Nanobody design against the LeuA allosteric domain

Target, a Terrabacteria group protein containing the allosteric (dimerisation) domain of 2-isopropylmalate synthase LeuA: MGAARLRVNRLKVEREGGRVRVDVELSHNGQTTLGHGESAEGQQPTVLAAAAATVAALNEFLPAPWRLRCDAAVTQSVAQRDTVIVELQLRSEEVEERLVGSAVADRIPEEAAVRAVLNAAERRTTPLL

Starting nanobody (VHH): QVQLVESGGGSVQAGGSLRLSCAASGYTDRIVFVAWFRQAPGKGDERVAVIMIKSGTTNYADSVKGRFTISQDNAKNTVYLQMNSLKPEDTALYYCASEIAIRKRLSDTNWGQGTQVTVSS

Computed backbone of the complex, before any changes:
């Protein structure tokens, strides 16, 4: 029985010379995709890079003409917990829809950015994958 | 709202074939995609195949690639699932789903009631 859900296989974050590189590997039904993101170091640029990398990996699973775009990713502190909030746009020939997702950062904000993207996208993308 | 009605289910021995139909009515000119799902007893739902109505683009779950084919007849507002080389693990309730576009936003999912497929050893 194959798994039907998206899974995060790997998140790699490298910090060097004031730059952050993020690689995200997703899997679905035994296939894997890779997405990359890069930014200057900083709380908000780093979560945006992680969200963009996740969207890139997701897009590799989507059938034409469907495409996601990451429009925003921010970290906000609420009750001493950081929450990453993302805004995506889902597009096809007939569809242009904003999706919003969030995740609490239990470990690092980049991991929460990945989960926030999946939170935003999963309900709308599941029939398409 | 789009109404979806499945047909073509039944019992077949392993290695056999069945063709399922998903007939759509209401707002059919706005349908963006039709997907086939299945649910086996005690298991979660699996998206089996999807077709994008305007482009004809298709996608399949790995478990059915090469055995199942999704197709459409837009004159009849019907989507088909041709199922070949059936295995006992293909036994499930098969149902179709669609979403329509309203002002460039997707509707809630419209679900059919399903048609049972049973594959014997």
């Amino acid at each position: 029985m194959g798994a039907a859900r998206l899974r995060v296989n790997r998140l790699k974050v490298e910090r060097e010379g004031g730059r952050v590189r993020v690689d995200v590997e997703l899997s679905h039904n035994g296939q894997t995709t890779l997405g990359h993101g890069e930014s200057a170091e900083g709380q908000q640029p780093t979560v945006l890079a992680a969200a963009a990398a996740t969207v890139a990996a997701l897009n590799e699973f989507l059938p034409a003409p469907w495409r996601l775009r990451c429009d925003a990713a921010v970290t906000q502190s609420v009750a001493q917990r950081d929450t990453v909030i993302v805004e995506l746009q889902l597009r096809s020939e007939e569809v242009e829809e904003r999706l919003v997702g969030s995740a609490v950062a239990d470990r690092i904000p980049e991991e929460a950015a990945v989960r926030a993207v999946l939170n935003a996208a999963e309900r709308r993308t599941t029939p398409l994958l | 709202q789009v109404q979806l009605v499945e047909s073509g289910g039944g019992s077949v021995q392993a290695g056999g074939s069945l063709r399922l139909s998903c007939a759509a009515s209401g707002y059919t000119d706005r349908i963006v995609f039709v997907a086939w799902f299945r649910q086996a007893p005690g298991k979660g739902d699996e998206r089996v195949a999807v077709i994008m109505i305007k482009s004809g683009t298709t996608n399949y779950a790995d478990s059915v690639k090469g055995r199942f084919t999704i197709s459409q007849d837009n004159a009849k507002n019907t989507v088909y699932l041709q199922m070949n080389s059936l295995k006992p693990e293909d036994t499930a309730l098969y149902y179709c789903a669609s979403e329509i576009a309203i002002r460039k936003r997707l509707s809630d999912t419209n679900w059919g009631q399903g048609t049972q497929v049973t594959v014997s050893s």

The site comprised the target's Pro63 to Trp66 loop, an acidic loop and strand from Glu93 to Glu97, and the mostly helical end of the chain from Arg124 to Leu129. Initially, the nanobody's CDR1 touched all three regions, CDR2 lay around the two loops, CDR3 met the strand and target Arg124, and the framework covered the chain end. Residues were numbered sequentially along each chain, without an antibody scheme. All structures and binding effects came from computation rather than experiment.

1. The edit p.Ser107Gly in CDR3 left predicted binding essentially unchanged. Binder Ser107 had made a backbone hydrogen bond to target Arg124, which glycine only grazed. Among other shifts, binder Glu99 lost its salt bridge to that arginine while binder Ser55 gained a hydrogen bond to target Glu93, so losses and gains may have cancelled. The starting design remained the current lead.

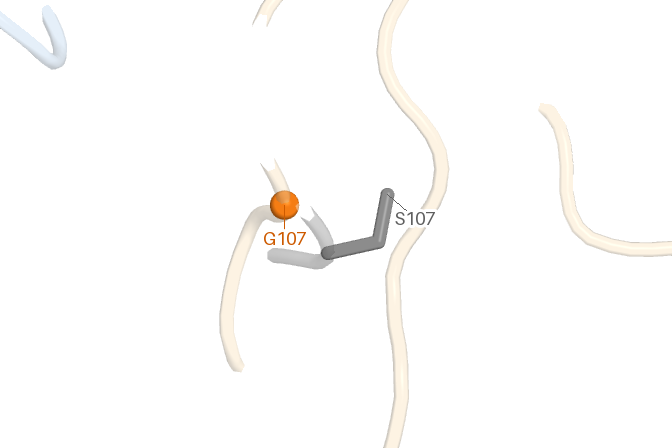
Close-up of p.Ser107Gly, with the old side chain gray and the new orange; target residues, blue in these views, are too distant to appear here. Only one of the repeated predictions is pictured each time, with dashes for its possible hydrogen bonds; the text follows the consensus of the predictions, so the two can differ.

2. With p.Ser55Thr in CDR2, predicted binding was about the same. Marginal contact with target Pro65 gave way to equally marginal contact with target Glu93, suggesting room for an extra methyl group at this edge. New framework contacts with target Met1 and Gly2 brought no net benefit, and the edit was not kept.

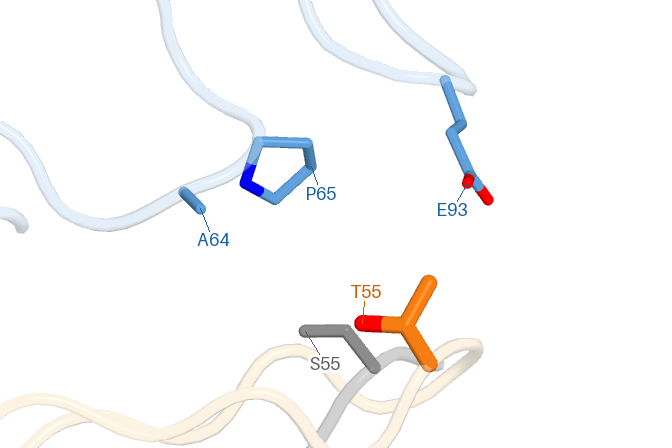
The edit p.Ser55Thr beside target Ala64, Pro65 and Glu93.

3. The CDR3 edit p.Arg105Asn was expected to enhance affinity. Arginine had hardly reached target Glu97, despite their opposite charges, whereas asparagine packed against it. The shorter polar side chain probably fitted better beside the strand. Binder Phe33, Arg47 and Val50 also gained packing against target Trp66, Leu128 and Pro63, respectively, although binder Lys104 and Leu106 each lost a contact with the strand. This candidate became the current lead.

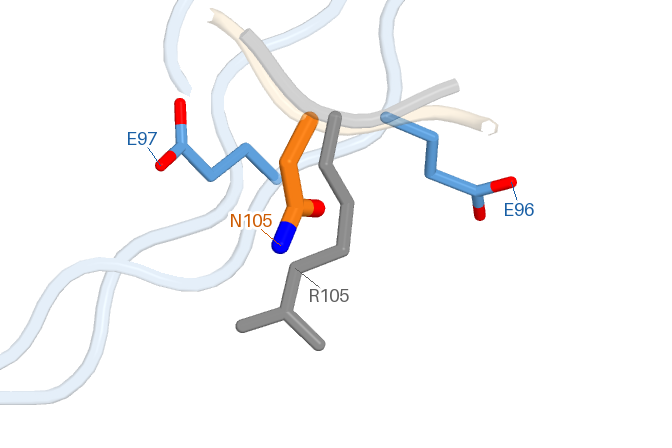
The edit p.Arg105Asn with target Glu96 and Glu97.

4. In CDR3, p.Leu106Pro was predicted to diminish binding sharply. Leucine had packed against target Trp66, Val95 and Arg124, linking all three parts of the site, and its backbone had hydrogen-bonded to that arginine. The candidate yielded no reliable pose. Proline presumably filled less of this space and constrained the loop, and the edit was dropped.

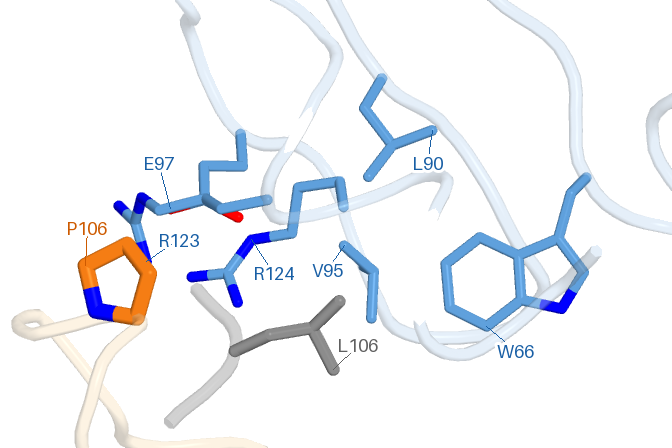
The edit p.Leu106Pro laid onto the earlier pose, with target Trp66, Leu90, Val95, Glu97, Arg123 and Arg124.

5. For p.Asn59Phe in CDR2, predicted binding was greatly reduced. In the current lead, asparagine rested against target Pro63 and hydrogen-bonded to the backbone of target Ala64. Phenylalanine's side chain could not make that bond and may have crowded the loop, though the modelled complex was too uncertain to show this. Asparagine was retained.

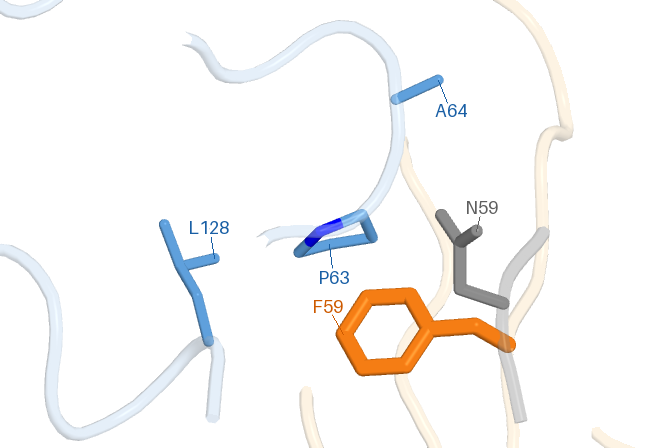
The edit p.Asn59Phe near target Pro63, Ala64 and Leu128.

6. The candidate carrying p.Arg103Gly in CDR3 was predicted to bind more strongly. Both residues only brushed target Glu94, so the benefit was probably indirect. Binder Leu106 regained a backbone hydrogen bond to target Glu97, and binder Asp108 formed a salt bridge with target Arg124, while binder Ser107 and Arg47 each lost a contact. Glycine's flexibility may have let the loop settle more favorably. This became the current lead, carrying p.Arg103Gly and p.Arg105Asn.

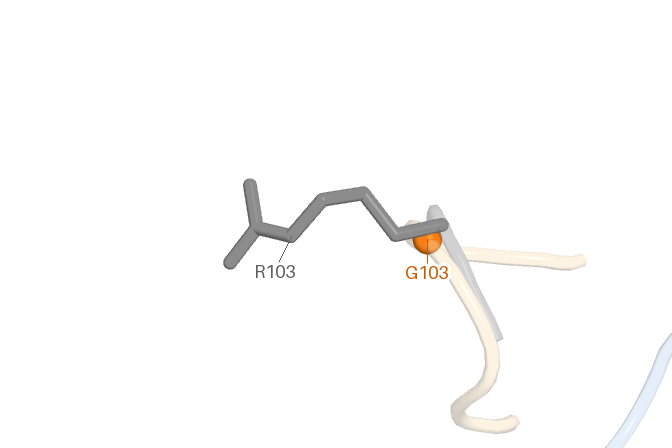
The edit p.Arg103Gly, with no target residue near enough to be drawn.

7. The CDR2 edit p.Ser55Tyr was expected to reduce affinity substantially. In the current lead, the serine hydrogen-bonded to target Glu93, and with tyrosine the nanobody could not be placed with confidence. Tyrosine also carried a hydroxyl, but its ring likely held that group too far out to preserve the bond. The edit was discarded.

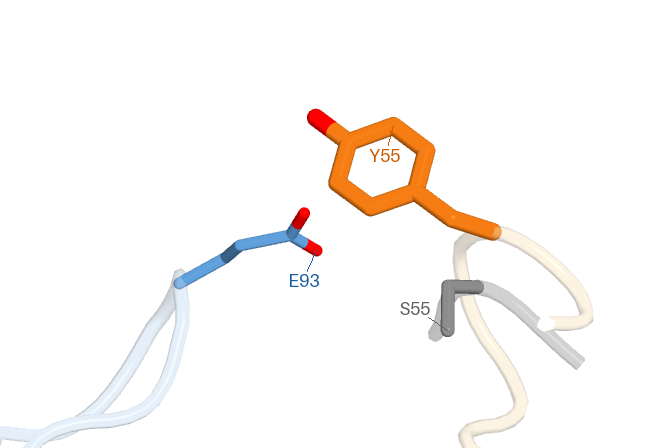
The edit p.Ser55Tyr next to target Glu93.

8. After p.Ser107Ile in CDR3, predicted binding was roughly unchanged. Serine had only skimmed target Arg124. The candidate adopted a different pose, in which isoleucine made a backbone-to-backbone hydrogen bond with target Val13 and packed against target Ile108. It therefore said little about isoleucine's fit at the original site, and it was not carried forward.

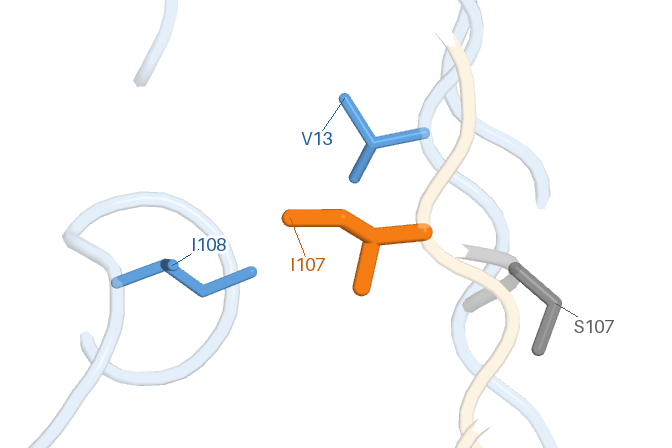
The edit p.Ser107Ile with target Val13 and Ile108, the old binder laid onto the new pose.

9. The edit p.Leu106Pro, now made alongside p.Arg103Gly, was expected to reduce affinity severely. Here leucine packed as before, and its backbone hydrogen-bonded to both target Glu97 and Arg124. Proline, with its short ring and no backbone NH, again gave no dependable pose. Any flexibility from the nearby glycine apparently could not compensate, and leucine stayed.

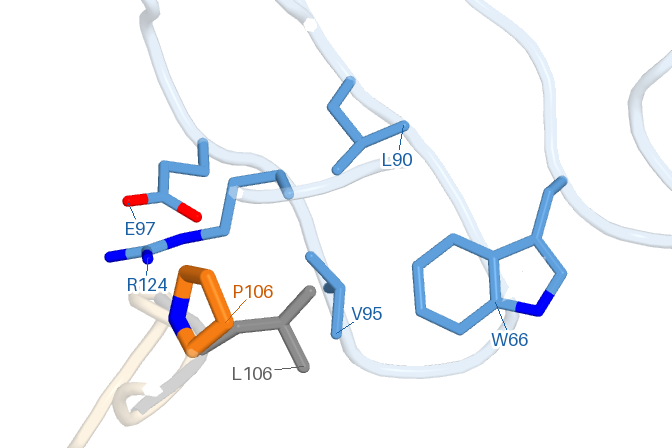
The edit p.Leu106Pro superimposed on the earlier pose, among target Trp66, Leu90, Val95, Glu97 and Arg124.

10. With p.Lys104Leu in CDR3, predicted binding was much reduced. Lysine had engaged target Glu96 through packing, a backbone-to-backbone hydrogen bond and a salt bridge. No trustworthy complex emerged for leucine, plausibly because a branched, uncharged side chain was a poor partner for this acidic strand. The current lead stood.

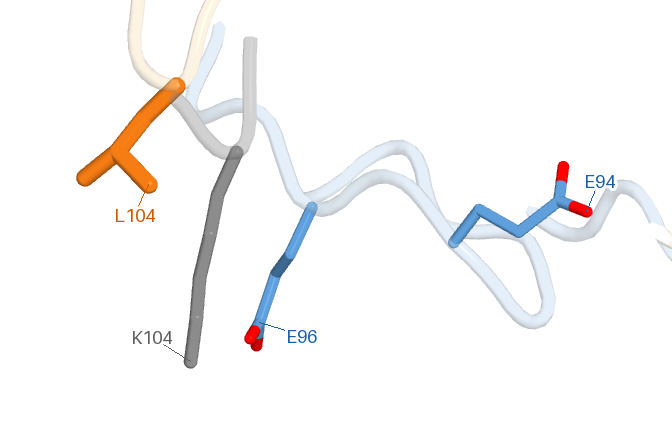
The edit p.Lys104Leu beside target Glu94 and Glu96.

11. The CDR3 edit p.Asp108Trp was predicted to diminish binding greatly. Aspartate had formed salt bridges with Arg123 and Arg124 on the target helix. The candidate's placement was uncertain, but exchanging a compact negative charge for a large neutral ring would have removed both pairings. The edit was not adopted.

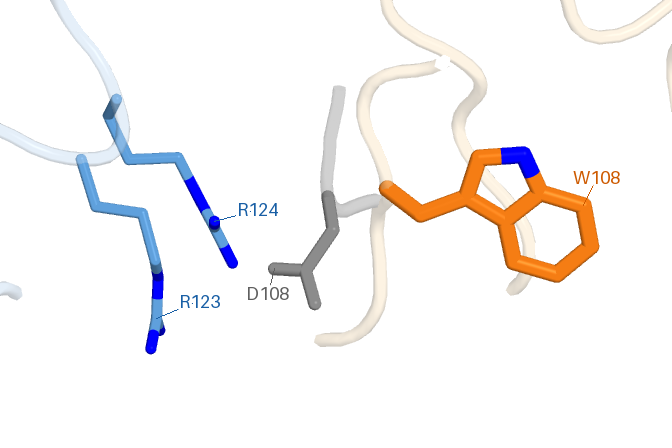
The edit p.Asp108Trp laid onto the earlier pose, with target Arg123 and Arg124.

12. In CDR1, p.Val32Ile was expected to reduce affinity by a wide margin. Isoleucine packed against target Trp66, Glu94 and Val95 just as valine had, and binder Phe37 even gained contact with target Ala3. The contacts did not explain the loss, although the extra carbon may have strained a snug fit. Valine was kept.

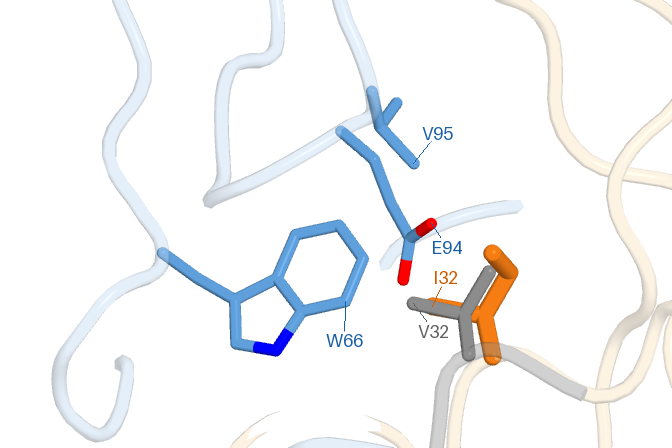
The edit p.Val32Ile among target Trp66, Glu94 and Val95.

13. At the same position, p.Val32Tyr left predicted binding far weaker. Valine's packing between target Trp66 and the acidic stretch gave way to an unresolved pose. Together with the isoleucine result, this suggested little room for anything larger than valine, whether aliphatic or aromatic. The candidate was set aside.

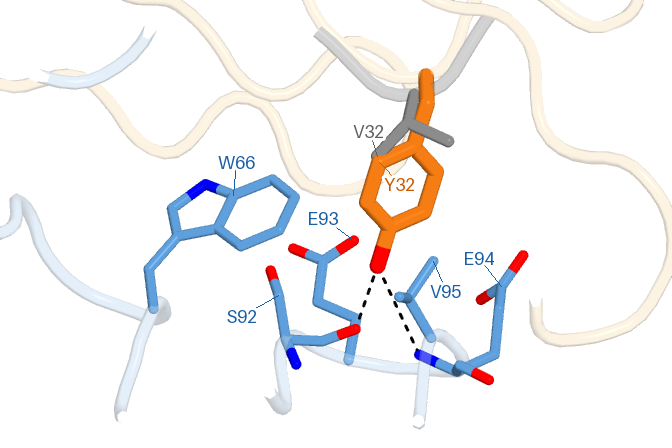
The edit p.Val32Tyr with target Trp66 and Ser92 to Val95.

14. The CDR2 edit p.Lys54His was predicted to diminish binding steeply. Lysine had lain against target Glu94 and formed a salt bridge with it. Histidine, shorter and mostly uncharged at neutral pH, probably could not replace that pairing, and no convincing pose was found. Lysine remained.

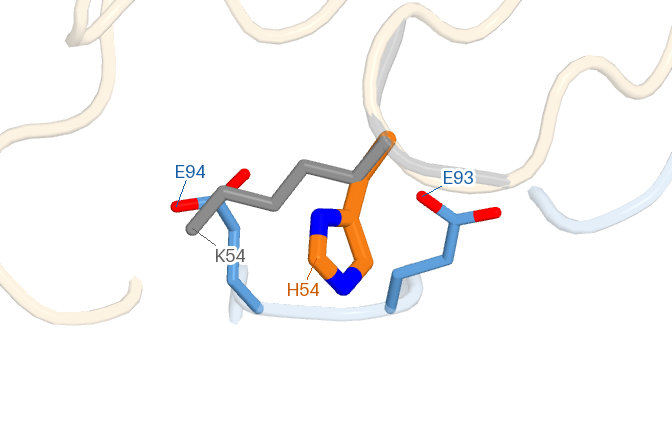
The edit p.Lys54His overlaid on the earlier pose, near target Glu93 and Glu94.

15. For p.Ser55His in CDR2, predicted binding was reduced. Serine's hydrogen bond to target Glu93 was replaced by packing against target Pro65. Binder Arg47 gained contacts at the target's chain end, but binder Phe33 lost target Trp66, and binder Asp45 lost target Gly2 and Ala3. With threonine tolerated in the starting design and both rings disfavored here, the position seemed to prefer a small hydroxyl side chain. The edit was dropped.

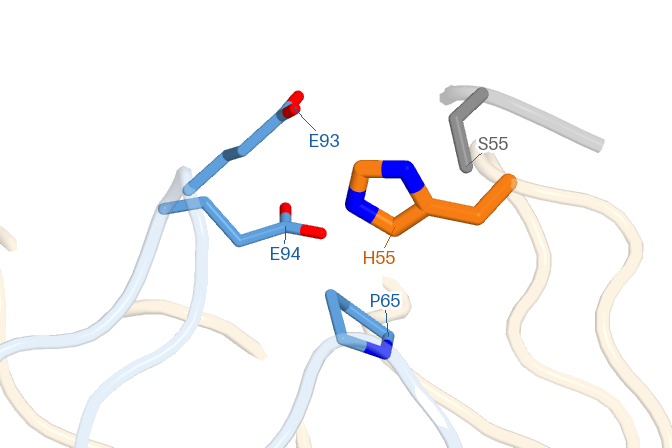
The edit p.Ser55His beside target Pro65, Glu93 and Glu94.

16. In CDR3, p.Lys104Gly was expected to reduce affinity greatly. Glycine preserved the backbone hydrogen bond with target Glu96 but lost the packing and salt bridge, and binder Trp111 came away from target Pro127. Backbone pairing alone thus appeared insufficient, and the current lead was retained.

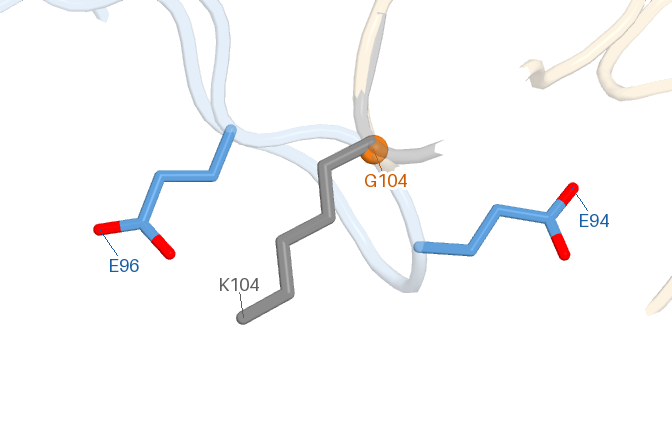
The edit p.Lys104Gly with target Glu94 and Glu96.

17. The edit p.Lys104Tyr was predicted to diminish binding heavily. Lysine's contacts with target Glu96 had no identifiable replacement, since the new pose was unreliable. Leucine, glycine and tyrosine differed widely in size but all lacked a positive charge, making that the likeliest shared cause. This edit was not kept.

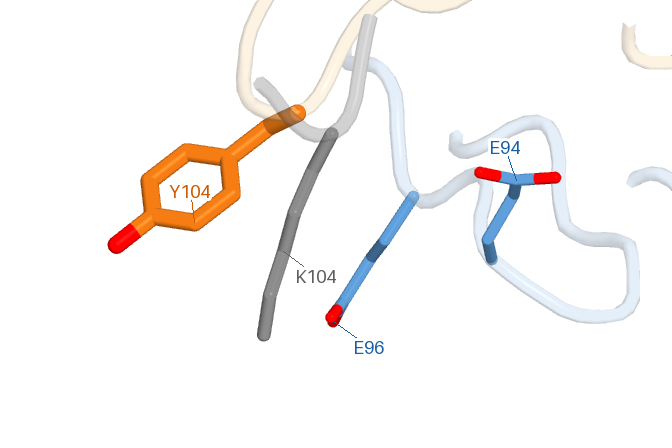
The edit p.Lys104Tyr laid onto the earlier pose, beside target Glu94 and Glu96.

The best design was candidate 6, combining p.Arg103Gly and p.Arg105Asn. Its predicted binding was greatly improved over the start, and its interface was modelled with moderate confidence.

Final nanobody: QVQLVESGGGSVQAGGSLRLSCAASGYTDRIVFVAWFRQAPGKGDERVAVIMIKSGTTNYADSVKGRFTISQDNAKNTVYLQMNSLKPEDTALYYCASEIAIGKNLSDTNWGQGTQVTVSS

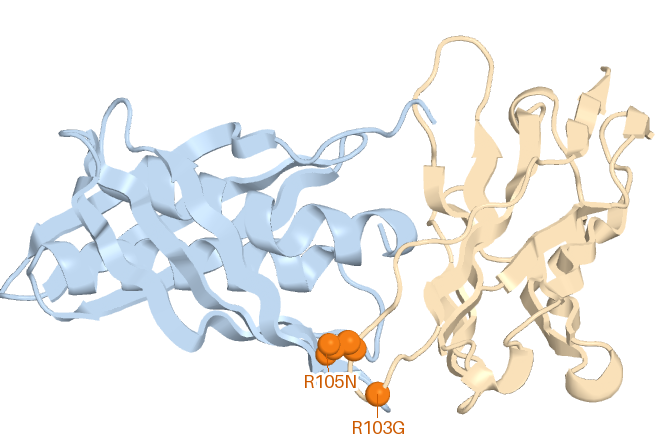
The final complex, with the target pale blue, the binder pale orange and the side chains changed from the start as orange spheres.

Overall, the predictions favored matched charges around a closely fitted hydrophobic center. Binder Lys54 and Lys104 supplied long, positive side chains for target Glu94 and Glu96, while binder Asp108 supplied a negative one for target Arg123 and Arg124. Against target Trp66 and Val95, the preferred binder residues were a compact valine at 32 and a leucine at 106. Small polar side chains, binder Ser55 and Asn59, suited hydrogen bonding to the target loops. Binder Phe33 and several framework residues also lined the interface but were never varied.

The predicted gains came from replacing barely engaged CDR3 arginines with glycine at 103 and asparagine at 105, while neither edit at 107 helped. The changes to avoid in the binder, according to the predictions, were removing the paired charges, enlarging residue 32, placing aromatic rings at 55 or 59, and introducing proline at 106.